Reshaping a nanobody against a Thoeris anti-defense 2-like protein

The starting design was a nanobody modelled with its CDRs and one framework face against a Thoeris anti-defense 2-like domain-containing protein from Pseudomonadota. All structures and binding changes here are computed, the latter reflecting how a prediction model judged each variant's interface, and none was measured. Numbering is sequential along each chain, with no antibody scheme applied.

Target: MQTFIGTKIIKAEPRDKNYGPPEHHGEPGYTVVYPDGYTSWSPKAAFEEAYRPSDGLPFGLAVEALKKGRRVARAGWNGSGMFLFLVPGSTFKVNRAPLLGIYPEGTEINYHSHIDMKTAQDTVVPWLASQTDVLADDWQIVD

Starting nanobody: EVQLVESGGGLVQAGGSLRLSCVASGITLGRFRQAWYRQPPGNERDWVATISAIRTNYADSVKGRFTVSRDNAKNTLYLQMNSLEPEDTATYYCWDFRHRIWGQGTLVTVSS

Backbone model:
């Protein structure tokens, strides 16, 4: 047996079980809708072990959301309209300063993906994670 | 230690108004999501309204009549219910998504 960790984003609603054998009705749990539209029901304990609400995430799950094209923010930021987003990498040929002063013209540059922040002043800046950000549990998906 | 406590329910005539409160202790409601749900007699618990840092959302059956709000200084969630109808008769619960807890409920009875 090999170890795996799940990273899916799903929709869910707290809902007591209301189908199948009547003696199981009323068990606390969630109705779950997967990305492909498949709907199931999950017991409370199993669901809550596997998933976190989208507005109380640890940083690791916020990064997984960024990789899926979602926008994320700390709870304290959200009132200011600030959020992070992943910028995909690109490849381009050098043809103007400052890279032209560093590399010969036509040099192919692999520009890596990175995370930017939309600021409260409606500008975009590169984002640098602090220890406080990395260890926080108040990340939210805000798109 | 961690609790949500609803209050403000009661008996009201159709067309009347009530304001429900949900006081949180042991947790901070803050800028996270909370919701109101209701359970009509003999029925399942149904979603009513959600408040988040960026918006409020309502079930179609209550739009324009109900307003969810929050006072972070009092750590309290509110549901203002206007133009009440007999179909609004239910036990009303608050729910905190982050901590995944329910309150104990407050009964609203709307008479015709």
């Amino acid at each position: 047996m090999q170890t795996f960790i799940g990273t899916k984003i799903i929709k869910a609603e707290p809902r007591d079980k209301n189908y199948g054998p009547p003696e199981h009705h009323g068990e606390p749990g969630y109705t779950v809708v997967y990305p492909d539209g498949y709907t199931s029901w999950s017991p409370k304990a199993a669901f809550e072990e596997a998933y976190r609400p989208s507005d109380g995430l640890p940083f690791g799950l916020a990064v997984e959301a960024l990789k899926k094209g979602r926008r994320v923010a700390r709870a304290g930021w959200n009132g200011s309209g600030m959020f992070l987003f992943l910028v995909p990498g690109s490849t381009f040929k050098v043809n103007r300063a400052p890279l032209l002063g560093i590399y010969p013209e036509g040099t192919e540059i692999n520009y890596h993906s990175h995370i930017d922040m939309k600021t409260a002043q409606d500008t975009v800046v590169p984002w640098l994670a602090s220890q406080t950000d990395v260890l926080a549990d108040d990340w939210q998906i805000v798109d | 230690e961690v609790q949500l406590v609803e209050s403000g329910g009661g008996l009201v005539q159709a067309g009347g108004s009530l304001r429900l409160s949900c006081v949180a202790s042991g947790i901070t409601l803050g800028r996270f999501r909370q919701a109101w749900y209701r359970q009509p007699p003999g029925n399942e618990r149904d979603w009513v309204a959600t408040i988040s840092a960026i918006r409020t959302n309502y079930a179609d059956s209550v739009k324009g009549r109900f307003t969810v709000s929050r006072d972070n200084a009092k750590n309290t969630l509110y549901l203002q219910m206007n133009s009440l109808e007999p179909e609004d008769t239910a036990t009303y619960y608050c729910w905190d998504f982050r901590h995944r807890i329910w309150g104990q409920g407050t009964l609203v009875t709307v008479s015709s």

In CDR1, R31 and F32 lay against target A75, with F32 also touching D55 and D138, while R33 hydrogen-bonded to target S54 and formed a salt bridge with D55. In CDR3, R98 rested on target G56 and R100 on helical E48. The framework held the target's E13 to R15 strand: Y37 hydrogen-bonded to E13, W102 joined CDR3's W95 on P14, and E44 and D46 paired with R15.

Round 1 tried R33K+I54S+F97S, and predicted binding was reduced. The lysine kept the backbone hydrogen bond to target D55 but lost arginine's salt bridge and its bond to S54. In CDR2, serine gave up I54's faint contact with target N78 and V142, while position 97 in CDR3 remained peripheral. Framework Y37 also lost its bond to target E13.

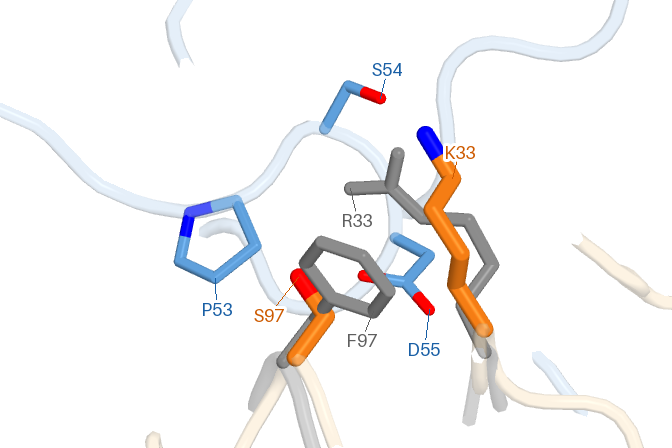
R33K and F97S near target P53, S54 and D55, with old side chains gray, new ones orange and target residues blue. The close-ups each come from a single predicted structure, whose polar contacts are dashed; the discussion ignores those that don't recur across predictions.

In round 2, F32L+R33Y+R98I was predicted to be severely damaging. The complex had no reliable placement, so only the old contacts can be read. Both arginines had sat at the target's D55 and G56, and removing their charge near an aspartate may have been costly.

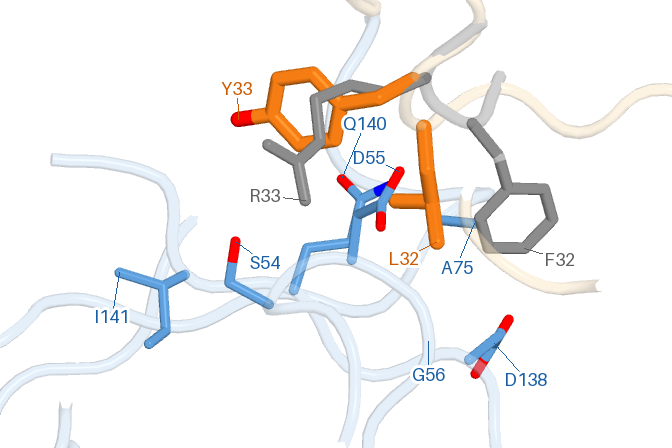
F32L and R33Y overlaid on the earlier pose, beside target S54, D55, A75 and D138.

With R31N+R33K+S52N in round 3, predicted binding improved. N31 kept the backbone bond to target Q140 and added one to the backbone of A75. K33 lacked the salt bridge but held target S54 and D55 and reached Q140 and the I141 backbone. In CDR2, N52 met target V142, which serine had not steadily touched, while A53 gained a backbone bond to Q140 and I54 a contact with G81. Since K33 had made no such reach in round 1, its surroundings probably mattered. This variant became the current lead.

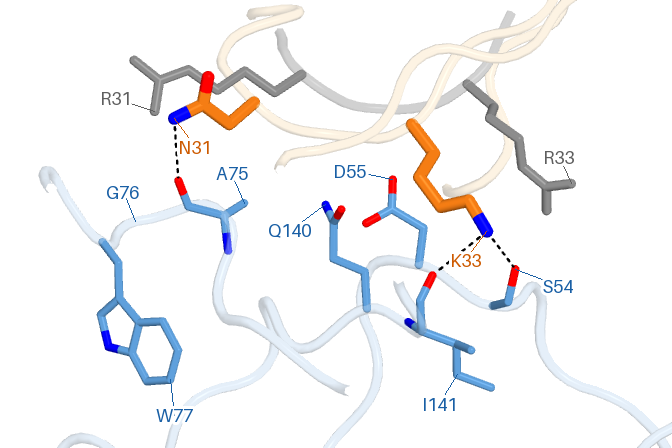
R33K and R31N among target S54, D55, A75, Q140 and I141.

Round 4 introduced N31S+N52S, expected to be a much weaker binder. S31 only grazed target A75 and Q140, and S52 lost V142. K33, though unchanged, let go of target Q140 and I141. Serine is polar like asparagine but shorter, so I infer that one or both asparagines supplied reach that helped seat the loops.

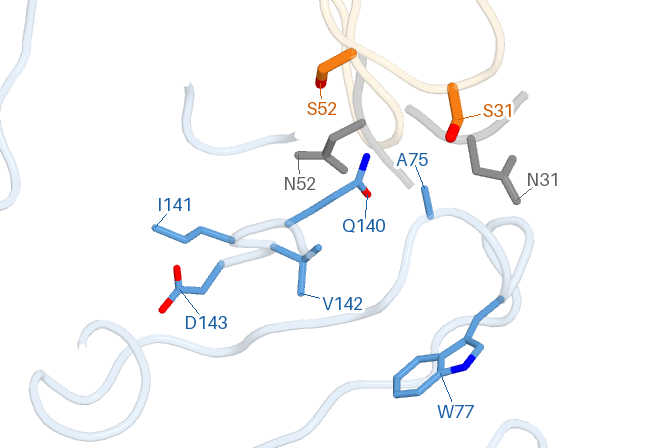
N31S and N52S beside target A75, Q140, I141 and V142.

F32G+I54L+R55K, in round 5, sharply reduced predicted binding and left no dependable pose. Glycine removed the ring that had covered target D55, A75 and D138. In the current lead, I54 sat in a largely nonpolar patch of target A73, G81, M82, F83 and V142, which leucine's different branching might fit less well. Its CDR2 neighbor R55 had bonded to the target's D143 backbone.

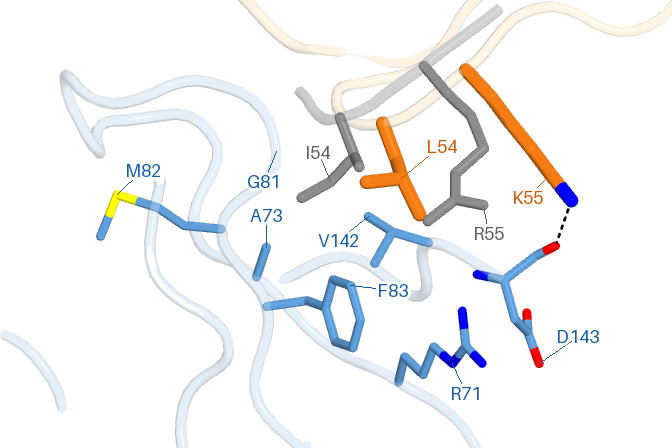
I54L and R55K near target R71, F83, V142 and D143.

Round 6 brought W95S+F97L+R98P, predicted to be very damaging, and the nanobody's position became uncertain. W95 had lain on target P14, a favorable ring-on-ring arrangement that serine cannot reproduce. Proline removed R98's side chain from target D55 and G56 and could also have constrained CDR3. F97 had only brushed the target, so its replacement is hard to judge here.

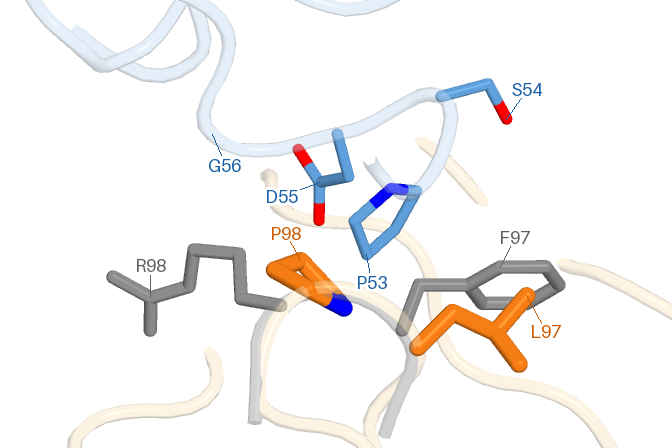
R98P and F97L placed on the earlier pose, next to target P53, D55 and G56.

For I54H+R98A+R100A in round 7, predicted binding fell steeply, with no trustworthy complex. Histidine offered a polar ring to the patch around target F83. The alanines stripped CDR3 of long side chains, including R100, which had covered target E48 and P53 and bonded to the Y51 backbone.

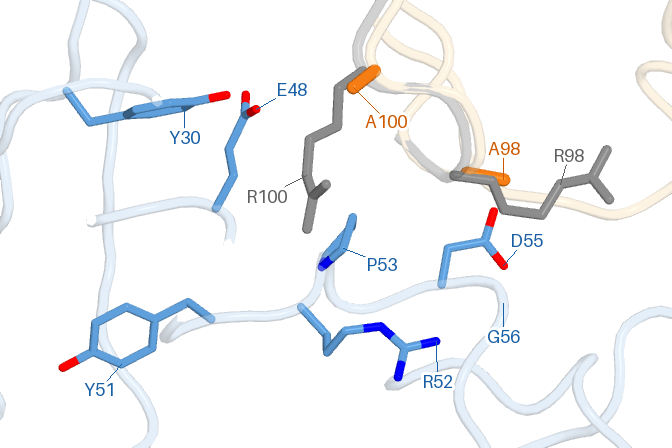
R100A and R98A superposed on the earlier pose, with target E48, Y51, P53 and D55.

Round 8's A53M+R55Y+R98M was expected to be a far weaker binder and could not be placed with confidence. A53 had bonded through its backbone to target Q140, a close approach that methionine might crowd. Tyrosine replaced R55 beside target D143, and M98 kept much of arginine's length near target D55 but none of its charge.

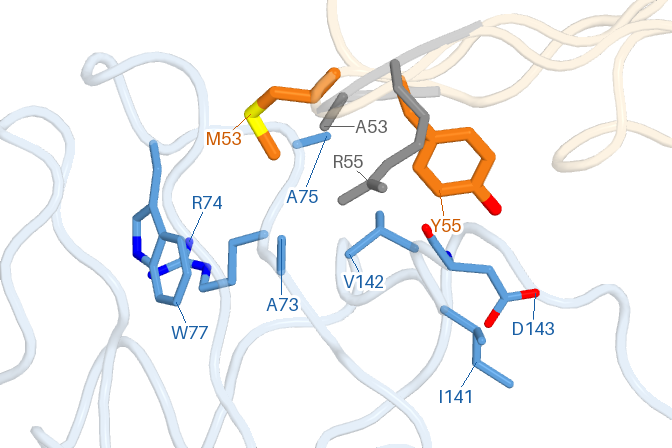
R55Y and A53M laid over the earlier pose, near target A75, I141, V142 and D143.

In round 9, F32I+K33R+N52F greatly reduced predicted binding, and no convincing pose emerged. Arginine had been accommodated at 33 in the starting design, so I would look first at its companions. Isoleucine removed the flat ring over target D55 and A75, and phenylalanine put a bulky group where a small amide had met target V142.

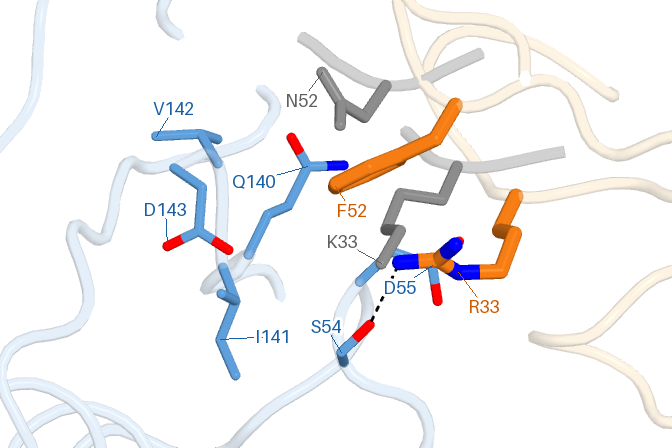
K33R and N52F by target S54, D55, Q140 and V142.

I54M+F97Y+R98Q followed in round 10 and was predicted to be highly damaging. Methionine kept position 54 nonpolar near target F83, tyrosine kept 97 aromatic, and glutamine kept 98 polar but neutral beside target D55. Without a credible pose, the contacts cannot explain why such moderate changes cost so much.

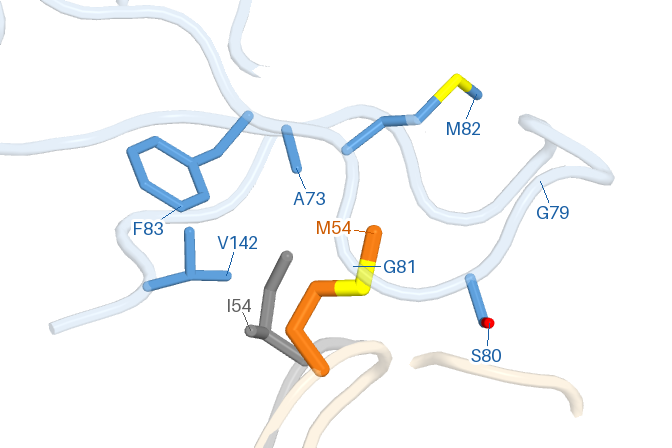
I54M set onto the earlier pose, among target A73, G81, M82, F83 and V142.

Round 11 tested I54Q+F97I, expected to be a weaker binder. Q54 kept target V142 and bonded to the D143 backbone but left A73 and the G81 to F83 stretch. I97 made firmer contact with target P53, yet in CDR1, N31 lost its packing on target A75 and K33 its hold on Q140 and I141. The new hydrogen bond apparently did not repay the lost nonpolar contact.

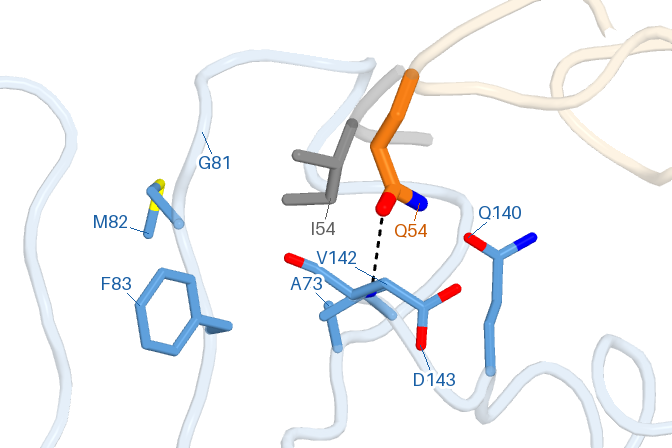
I54Q beside target G81, F83, V142 and D143.

With K33E+N52L+R100A in round 12, predicted binding dropped heavily and the pose was unresolved. Glutamate put a negative charge where lysine had faced target D55 and the I141 backbone, a likely repulsion. Leucine removed the amide next to target V142, and alanine was probably too short to cover target E48 and P53.

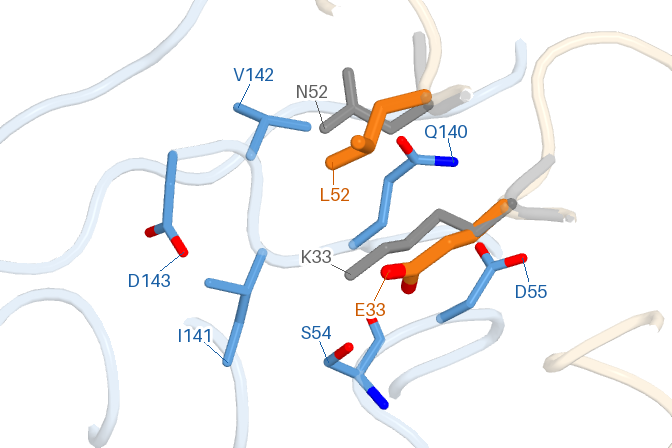
K33E and N52L overlaid on the earlier pose, near target S54, D55, I141 and V142.

In round 13, F97L+R100L was predicted to be advantageous. L97 settled against target P53 and D55, which phenylalanine had only skimmed. L100 lost arginine's bond to the target's Y51 backbone but kept E48 and P53, and K33 gained a bond to the S54 backbone. The proline ring seems to suit aliphatic partners, and a positive charge near E48 appeared dispensable. L97 had also been present in round 6, which points to its companions for that loss. Both leucines joined the current lead.

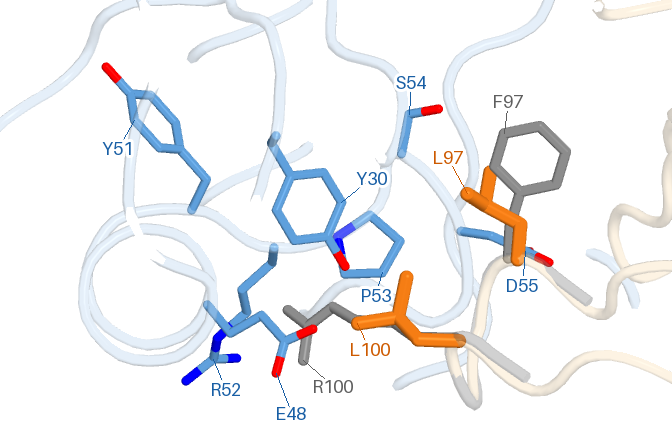
R100L and F97L around target E48, Y51, P53 and D55.

Round 14 made K33R+N52G, and predicted binding was much reduced. Arginine restored the salt bridge to target D55 and kept the I141 bond, but no longer lay against Q140. Glycine lost target V142, while A53 lost its backbone bond to Q140 and N31 its packing on A75. The salt bridge seemingly could not offset a looser grip on the target's C-terminal strand.

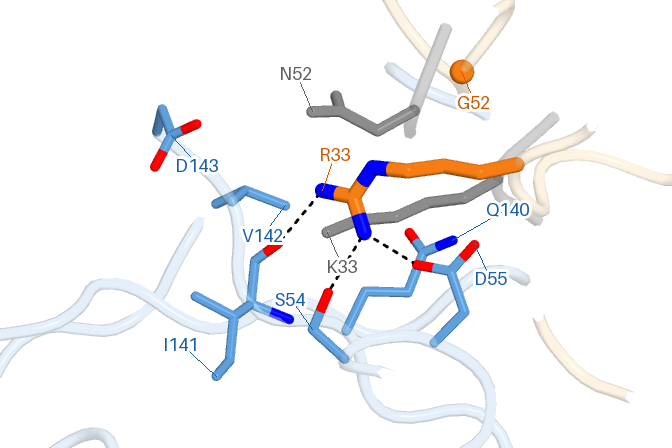
K33R and N52G next to target D55, Q140, I141 and V142.

F32D+N52V+R98F, in round 15, was expected to be a much weaker binder, with no reliable arrangement of the chains. Aspartate at 32 would face target D55 and D138, just as phenylalanine removed the nearby positive charge at 98, so repulsion is plausible. Valine also took away N52's hydrogen-bonding capacity beside target V142.

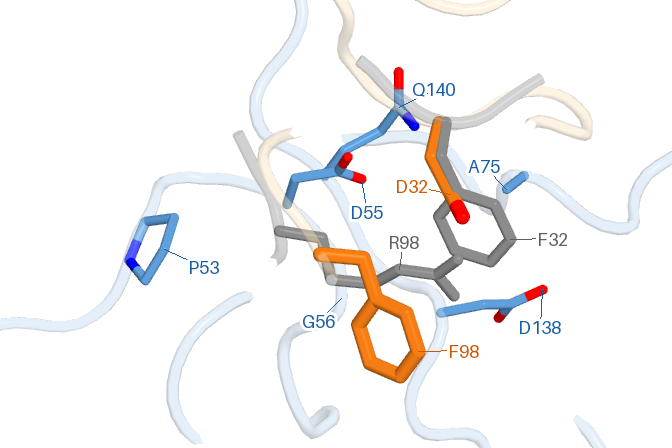
F32D and R98F superposed on the earlier pose, with target D55, G56, A75 and D138.

Round 16 combined F32H+Q34H+R55I, and predicted binding improved. H32 kept a flat ring on target D55 and A75 and added a hydrogen bond to D55, though it left D138. Position 34 in CDR1 had no steady target contact before or after. I55 gave up arginine's bond to the target's D143 backbone, but N57 in CDR2 took that role, and a positive charge near target R71 was removed. Either the new histidine bond or the relieved repulsion could explain the gain. All three substitutions passed into the current lead.

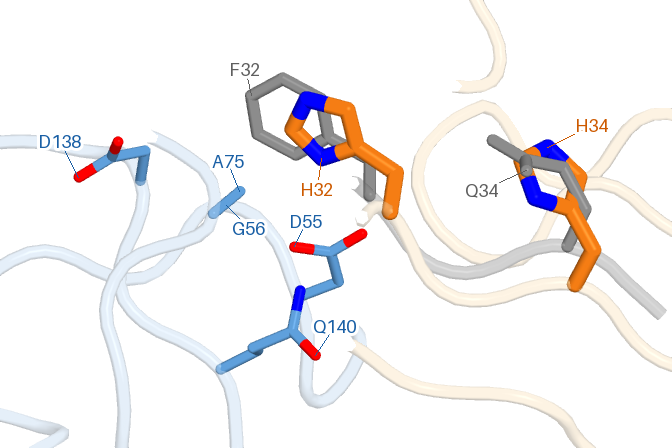
F32H and Q34H near target D55, A75 and D138.

In round 17, N57L+L97I+R98Y was predicted to be strongly damaging, and the pose was again uncertain. Leucine's side chain could not replace N57's in bonding to the target's D143 backbone, and tyrosine displaced R98 from target D55 and G56. Isoleucine at 97 had contacted target P53 in round 11, making it the less obvious suspect.

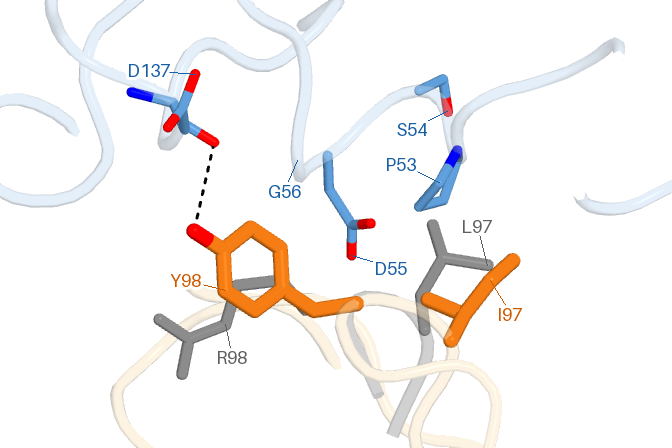
R98Y and L97I placed on the earlier pose, beside target P53, D55 and G56.

The best design overall came from round 16 and carried R31N+F32H+R33K+Q34H+S52N+R55I+F97L+R100L. It had a confidently modelled interface and was predicted to bind far better than the start.

Final nanobody: EVQLVESGGGLVQAGGSLRLSCVASGITLGNHKHAWYRQPPGNERDWVATINAIITNYADSVKGRFTVSRDNAKNTLYLQMNSLEPEDTATYYCWDLRHLIWGQGTLVTVSS

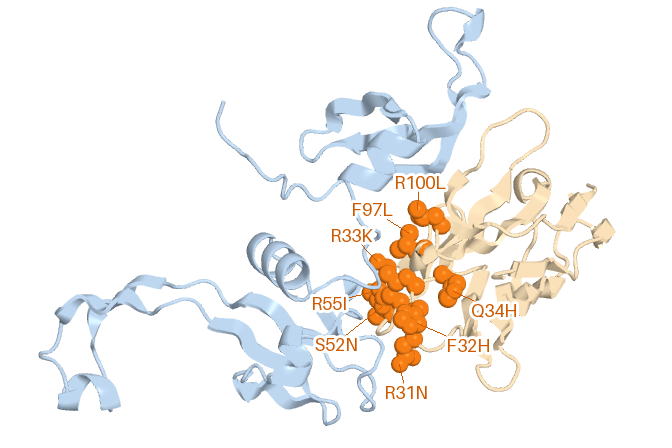
The whole final complex, with the target pale blue, the nanobody pale orange and side chains that differ from the start as orange spheres.

The predictions favor a binder that holds both the target's P53 to G56 loop and its Q140 to D143 stretch. In CDR1, that means asparagine at 31 for target A75, a ring at 32, preferably one able to hydrogen-bond to D55, and lysine at 33 spanning S54 and I141. In CDR2, they favor asparagines at 52 and 57 for the target's V142 and D143 backbone, a small residue at 53, isoleucine at 54 against F83 and V142, and a neutral residue such as isoleucine at 55. In CDR3, they favor leucines at 97 and 100 around target P53 and arginine at 98 over D55 and G56, with W95 and framework W102 kept on P14.

They argue against acidic residues facing target D55, against shortening or enlarging N52, and against replacing I54 or R98. Every variant lacking R98 lost its pose, but substitutions always came in groups, so these preferences remain inferences about combinations.